Editing an antibody Fv against a yeast glutaredoxin domain

The target, a glutaredoxin domain-containing protein from Saccharomycetaceae: MVSQETINRVKEMINEKEIFIASKTYCPYCFSTIKTLFEELKVPKSKALVLQLNEMDDGADIQEALFEINGQKTVPNIYINGKHIGGNSQLQDLKESGELDDLLEPIME

The starting Fv: VH: QVQLQESGPGLVKPSETLSLTCTVSGFSFSLLGLHWVRQAPGKGLEWLGVIEYDEDTDYNTPFTSRLTISVDTSKNQFSLKLSSVTAADTAVYYCARGFLLRLQHWGQGTLVTVSS VL: EIVLTQSPDFQSVTPKEKVTITCRASQSVSSSLHWYQQKPDQSPKLLIKHGSKLLSGIPSRFSGSGSGTDFTLTINSLEAEDAATYYCQQSRSSPATFGQGTKLEIK

Structure prediction before any mutation:
Amino acid sequence: MVSQETINRVKEMINEKEIFIASKTYCPYCFSTIKTLFEELKVPKSKALVLQLNEMDDGADIQEALFEINGQKTVPNIYINGKHIGGNSQLQDLKESGELDDLLEPIME
Amino acid sequence: QVQLQESGPGLVKPSETLSLTCTVSGFSFSLLGLHWVRQAPGKGLEWLGVIEYDEDTDYNTPFTSRLTISVDTSKNQFSLKLSSVTAADTAVYYCARGFLLRLQHWGQGTLVTVSS
Amino acid sequence: EIVLTQSPDFQSVTPKEKVTITCRASQSVSSSLHWYQQKPDQSPKLLIKHGSKLLSGIPSRFSGSGSGTDFTLTINSLEAEDAATYYCQQSRSSPATFGQGTKLEIK
């Protein structure tokens, strides 16, 4: 059972920067998300908080808190401007439709 | 509002270097790329290249040996240099800004004529 | 590079008629196709992004459709101020490329 203190801290992290990504260093879908946002679309890494949960002592608690907040158990777990995007497949769908450009353009202006 | 203004000599001699400046006013530094596009008289639009906020550049293939796009961040000014020009380089030159390759904001354009 | 071919090259039209302009890409551009209007002695103006998304301030008589390789710009009930050259442009891959343009004139 994750504490309310942990849930509140994760909510603060979600809104700390324009982009929030819960990730694991060995996850291929996390690689795809990071590549899409920071290499292909050229979003500066300074606009994002990326957590590598497997390298954090409280990584499991953060992942559990995200599940309590948004219902997603998996990584990557992605927020843009405080809005829950989902995982890599949802991000790629938004990219193909042009909606991702609309979400990111204000960050780049 | 966002304003882009091209400037430079309207006449350039063959074999010399065409040099233009794009001044950006009306807003703070943007992370959107700065593009150059040209249009020969009576012809269509031709994308020349882009400089990104990290100063990374990407040039259209026919221009890679002659084109330099650069920025002076202290003056919020962008430059285009096209070397070894011929009459085929006569065109209206536009600077433009947009996210990736979608060009939303355009300058008014400046005509450059290449003639002896 | 991705070649965009527009049709027609030129059309003389009567006010209030419906106008259709097509753009065909040499390979799929997914939804990364945009439409610009250029009036004489002016710079291009973006009308429609991502095939069908009308920009703010653009009259609702303009619409776009299509994805992949085949795209259409439609002007419902043409007005005199719509006389211009229209370009499609793809942003799927570098270099950015434009169609050859479609010139609309008022009869």

The site was largely helical. It combined an acidic stretch (Glu96, Asp101, Asp102, Glu105, Glu109), nonpolar residues (Leu41, Pro44, Leu104, Met108) and a loop lysine, Lys42. Binder residues are labelled HC or LC for heavy or light chain and numbered sequentially along each, while unlabelled residues belong to the target.

All structures and binding outcomes here were predicted by computer, not measured. Each design was built on the best one so far, called the reference, and compared with it.

The first design, HC p.Leu32Ile, was predicted to impair binding severely. HC Leu32 had rested against Met108 and Glu109, whereas the isoleucine could not be placed reliably. Branching nearer the backbone may have fitted this loop poorly.

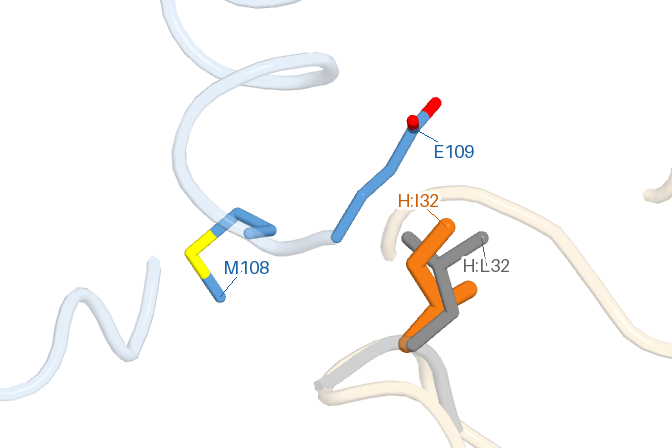
HC p.Leu32Ile beside Met108 and Glu109, with the old side chain gray, the new one orange and target residues blue. Here and below, any dashes link polar atoms that lie close in one sampled model; the discussion ignores those that don't recur across predictions.

HC p.Glu52Tyr ranked better and became the reference. Both side chains lay against Lys42, but the ring plausibly offered a broader surface for the lysine's hydrocarbon stem. HC Leu100 also gained contact with Lys42, and LC Ser31 with Ser97.

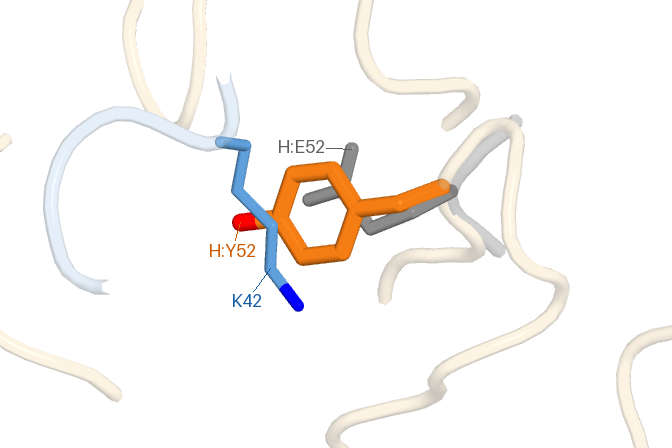
HC p.Glu52Tyr beside Lys42.

HC p.Leu31Asp/p.Asp58Tyr was predicted to diminish binding. HC Asp31 formed a salt bridge with Lys47 and still touched Met108, but lost the leucine's Pro44 contact and backbone hydrogen bond to Met108. HC Tyr58 only grazed Lys42, where the aspartate had made no lasting contact, and HC Tyr53 lost its hydrogen bond to the Lys42 backbone. The new bridge apparently did not repay these losses.

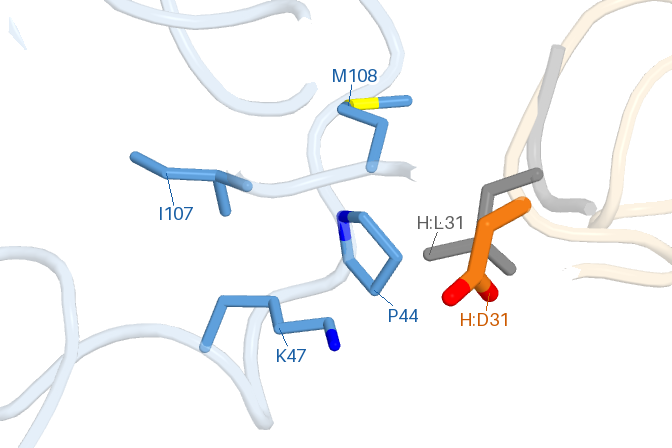
HC p.Leu31Asp with Pro44, Lys47, Ile107 and Met108.

HC p.Leu32Tyr/p.Phe99Arg ranked far worse. HC Tyr32 scarcely reached the leucine's partners, Met108 and Glu109. HC Phe99 had spanned Leu41, Asp101, Leu104, Glu105 and Met108. The arginine paired with Asp101 and hydrogen-bonded to the Leu41 backbone, but gave up Leu104 and Glu105, while HC Arg102 lost its salt bridge to Glu105. Poorer packing at either edited position could have been responsible.

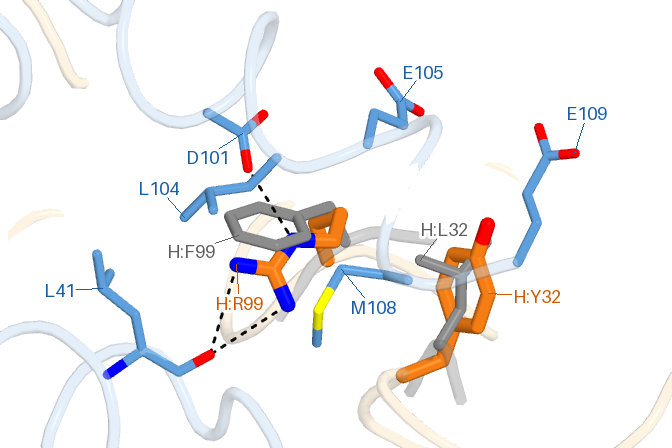
HC p.Leu32Tyr/p.Phe99Arg with Leu41, Asp101, Leu104, Glu105, Met108 and Glu109.

HC p.Gln104Lys/LC p.Ser31Ala was predicted to boost binding, and both edits were kept. HC Lys104, like the glutamine, only brushed Glu105, though its positive charge may have suited the acidic surroundings. LC Ala31 stayed against Ser97 without the serine's hydrogen bonds to the backbone of Glu96, Ser97 and Gly98. Neither edit could be credited alone.

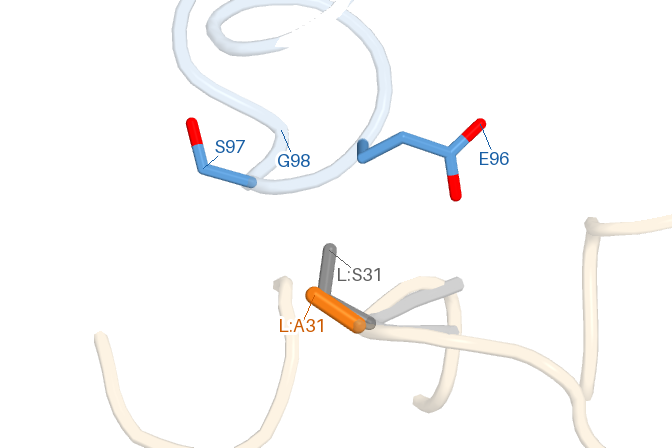
LC p.Ser31Ala beside Glu96, Ser97 and Gly98.

HC p.Ser30Pro left predicted binding about unchanged and was not kept. The proline gave up the serine's contact with Glu109, and HC Tyr53 lost its hydrogen bond to Lys42, suggesting that neither interaction was essential.

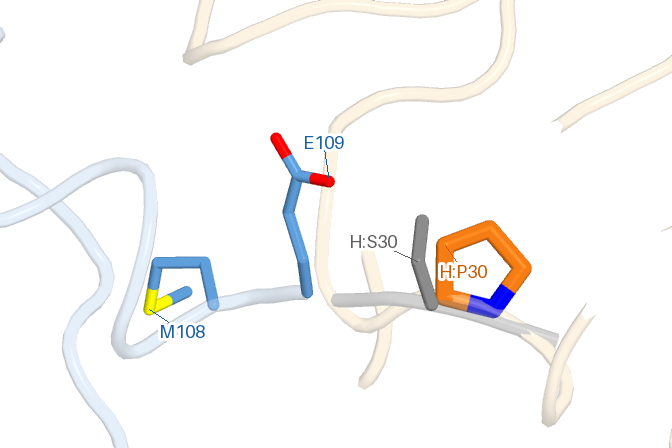
HC p.Ser30Pro with Met108 and Glu109.

With HC p.Lys104Asp, the design ranked much worse. The edit replaced a positive charge near Glu105 with a negative one, making repulsion a likely cause. HC Phe99 also lost contact with Leu41 and Glu105. New contacts from HC Leu31 to Val43 and Ile107, and from HC Arg102 to Asp101, evidently did not compensate.

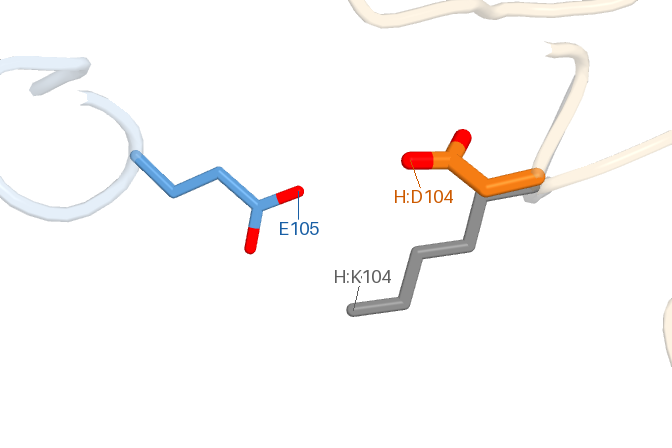
HC p.Lys104Asp beside Glu105.

HC p.Gly33Ala/LC p.Ser91Ala was predicted to improve binding and became the reference. Neither position had a persistent target contact before or after. LC His50 traded packing against Asp101 for a hydrogen bond to Asp102, and HC Phe99 lost contact with Leu41. The alanines may have adjusted the loops, but the contacts gave no clear explanation.

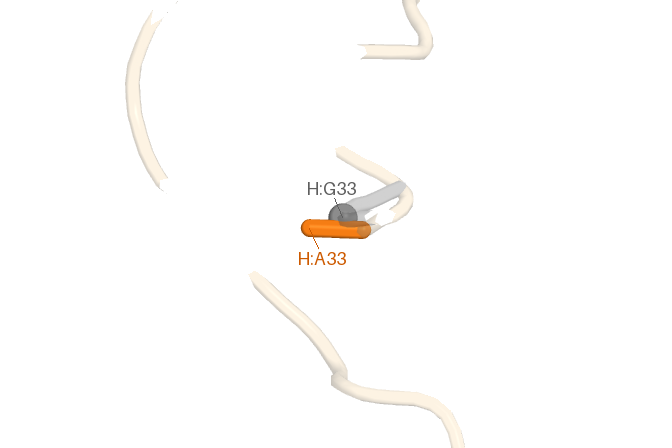
HC p.Gly33Ala, with no target residue near enough to show.

HC p.Leu32Phe/p.Asp54Ser was predicted to diminish binding sharply. HC Phe32 lost Glu109 and only skimmed Met108, HC Ser54 gave up the aspartate's salt bridge to Lys42, and HC Tyr53 lost contact with Met108. An ill-fitting ring, the missing charge or both might have caused the drop.

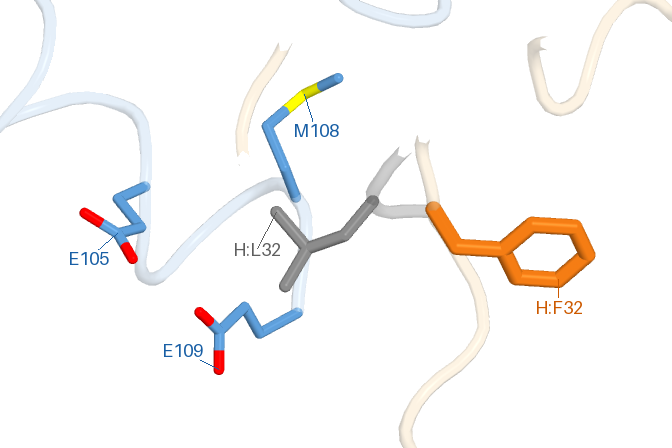
HC p.Leu32Phe with Glu105, Met108 and Glu109.

HC p.Leu34Lys ranked better and was carried forward. Neither side chain steadily touched the target, so the effect was presumably indirect. HC Lys104 now formed a salt bridge with Glu105, and HC Tyr53 reached Val43. These gains may have outweighed HC Leu31 leaving Pro44 and HC Tyr53 losing both its Met108 contact and its hydrogen bond to Lys42.

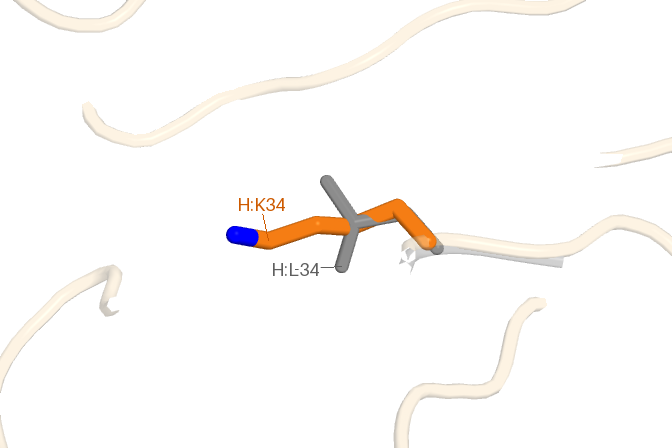
HC p.Leu34Lys, with no target residue within drawing range.

HC p.Leu100Ser/LC p.Ala31Ser ranked about level with the reference, which stayed in place. HC Ser100 lost the leucine's packing against Leu41 and Lys42, while LC Ser31 kept Ser97 and regained a hydrogen bond to the Glu96 backbone. HC Phe99 picked up Leu41 and HC Asp56 settled against Lys42, so gains and losses may have cancelled.

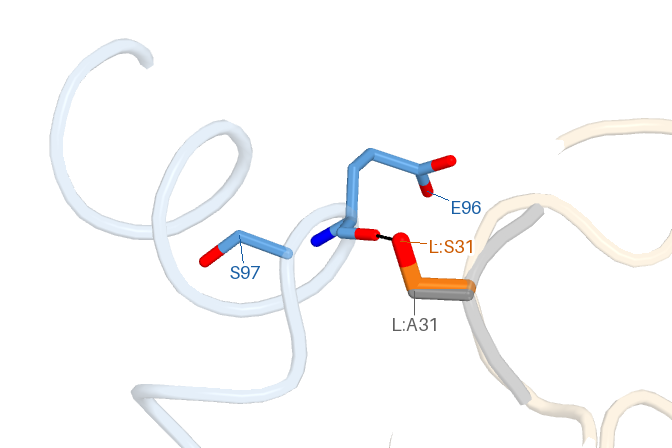
LC p.Ala31Ser beside Glu96 and Ser97.

LC p.Arg92Gly made little difference to predicted binding and was set aside. Glycine removed the salt bridge to Glu96 and supplied no contact in its place, suggesting that this charge pair added little overall.

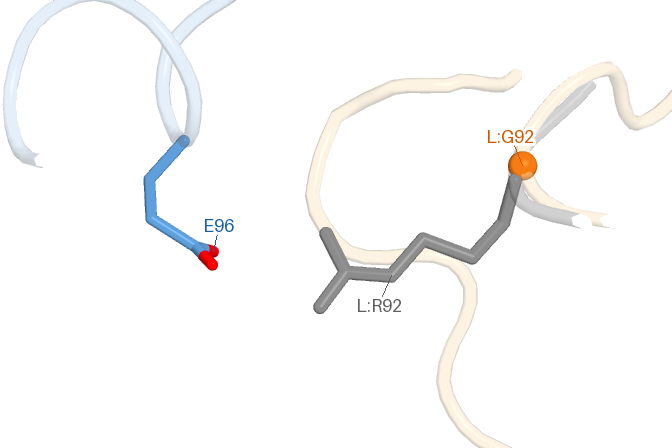
LC p.Arg92Gly with Glu96.

LC p.Lys53Arg ranked about the same and was not adopted. Arginine preserved the salt bridge to Asp102, and LC His50 regained contact with Asp101. Either basic side chain seemed to serve.

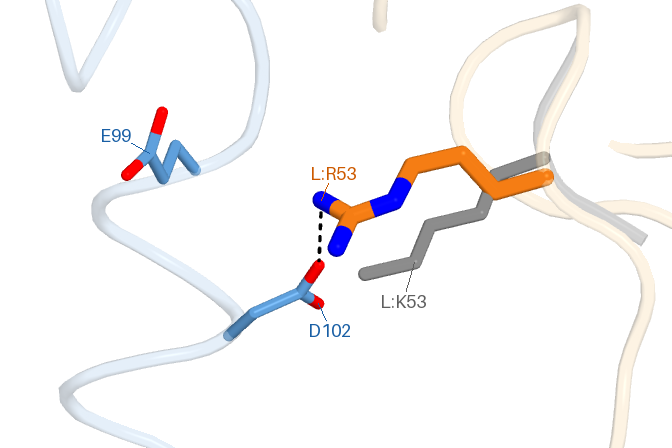
LC p.Lys53Arg with Glu99 and Asp102.

For HC p.Arg102Lys, predicted binding held roughly steady, and the reference stood. Lysine kept the arginine's salt bridge to Glu105 and added one to Asp102. Sharing one positive charge between two acids apparently brought no clear advantage.

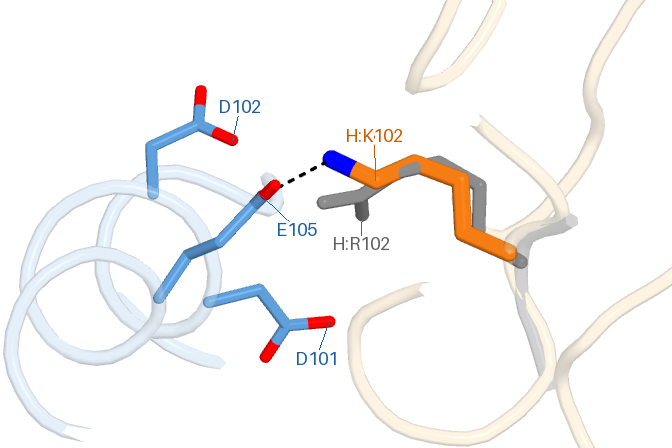
HC p.Arg102Lys with Asp101, Asp102 and Glu105.

HC p.Leu31Met/p.Phe99Trp was predicted to impair binding. HC Met31 kept the leucine's interactions with Met108 and added Pro44. HC Trp99 retained the phenylalanine's partners, adding Leu41 and a hydrogen bond to Asp101. However, HC Lys104 lost its salt bridge to Glu105, so the extra contacts may have come at the expense of the surrounding fit.

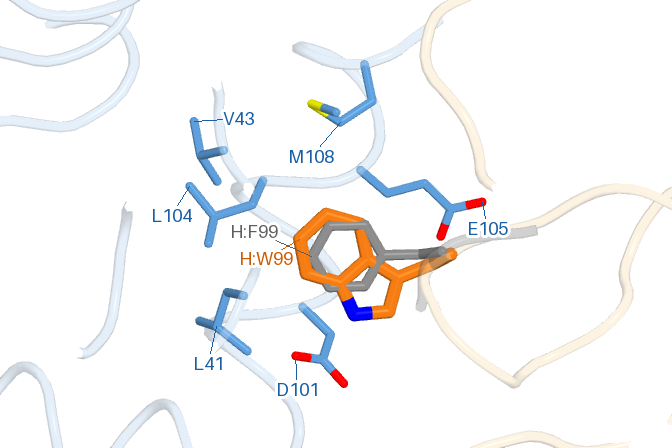
HC p.Phe99Trp with Leu41, Val43, Asp101, Leu104, Glu105 and Met108.

HC p.Leu31Met alone ranked on a par with the reference and was not kept. Methionine again added Pro44 while preserving the packing and backbone hydrogen bond with Met108. This pointed to the tryptophan as the likely liability in the preceding pair.

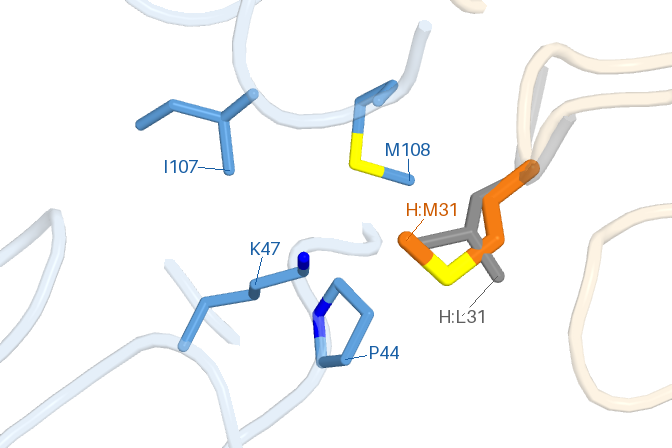
HC p.Leu31Met with Pro44, Lys47, Ile107 and Met108.

The best design overall carried HC p.Gly33Ala/p.Leu34Lys/p.Glu52Tyr/p.Gln104Lys and LC p.Ser31Ala/p.Ser91Ala. It ranked far better than the starting Fv, and its interface was predicted with confidence.

Its sequence: VH: QVQLQESGPGLVKPSETLSLTCTVSGFSFSLLAKHWVRQAPGKGLEWLGVIYYDEDTDYNTPFTSRLTISVDTSKNQFSLKLSSVTAADTAVYYCARGFLLRLKHWGQGTLVTVSS VL: EIVLTQSPDFQSVTPKEKVTITCRASQSVSASLHWYQQKPDQSPKLLIKHGSKLLSGIPSRFSGSGSGTDFTLTINSLEAEDAATYYCQQARSSPATFGQGTKLEIK

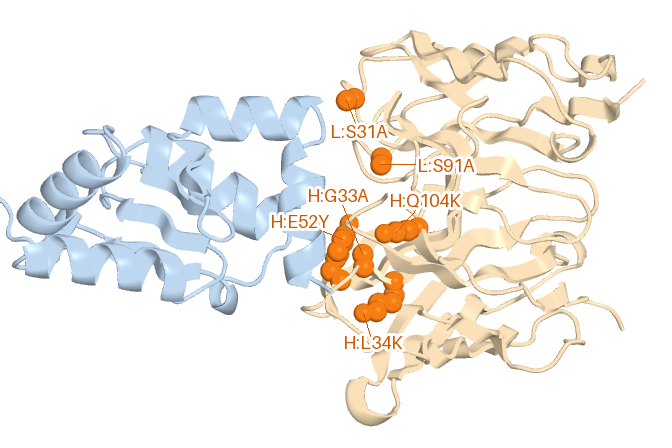
The final complex, with the target pale blue, the binder pale orange and side chains that differ from the start as orange spheres.

Taken together, the predictions favored closely fitted nonpolar side chains around Met108: leucine at HC 32, phenylalanine at HC 99, and leucine or methionine at HC 31. Around Lys42, they favored tyrosine over glutamate at HC 52, alongside the retained HC Tyr53, HC Asp54 and HC Asp56. Facing Asp102 and Glu105, they favored positive charge, with lysine at HC 104 and either lysine or arginine at HC 102 and LC 53. Away from direct contact, they favored HC Lys34 and, as a pair, HC Ala33 and LC Ala91.

The clearest things to avoid were isoleucine at HC 32 and an acid at HC 104, and probably tryptophan at HC 99. Aromatic rings at HC 32, HC Arg99, HC Asp31 and HC Ser54 were also suspect, though each was tried only in a pair. Extra contacts or salt bridges did not by themselves ensure better predicted binding.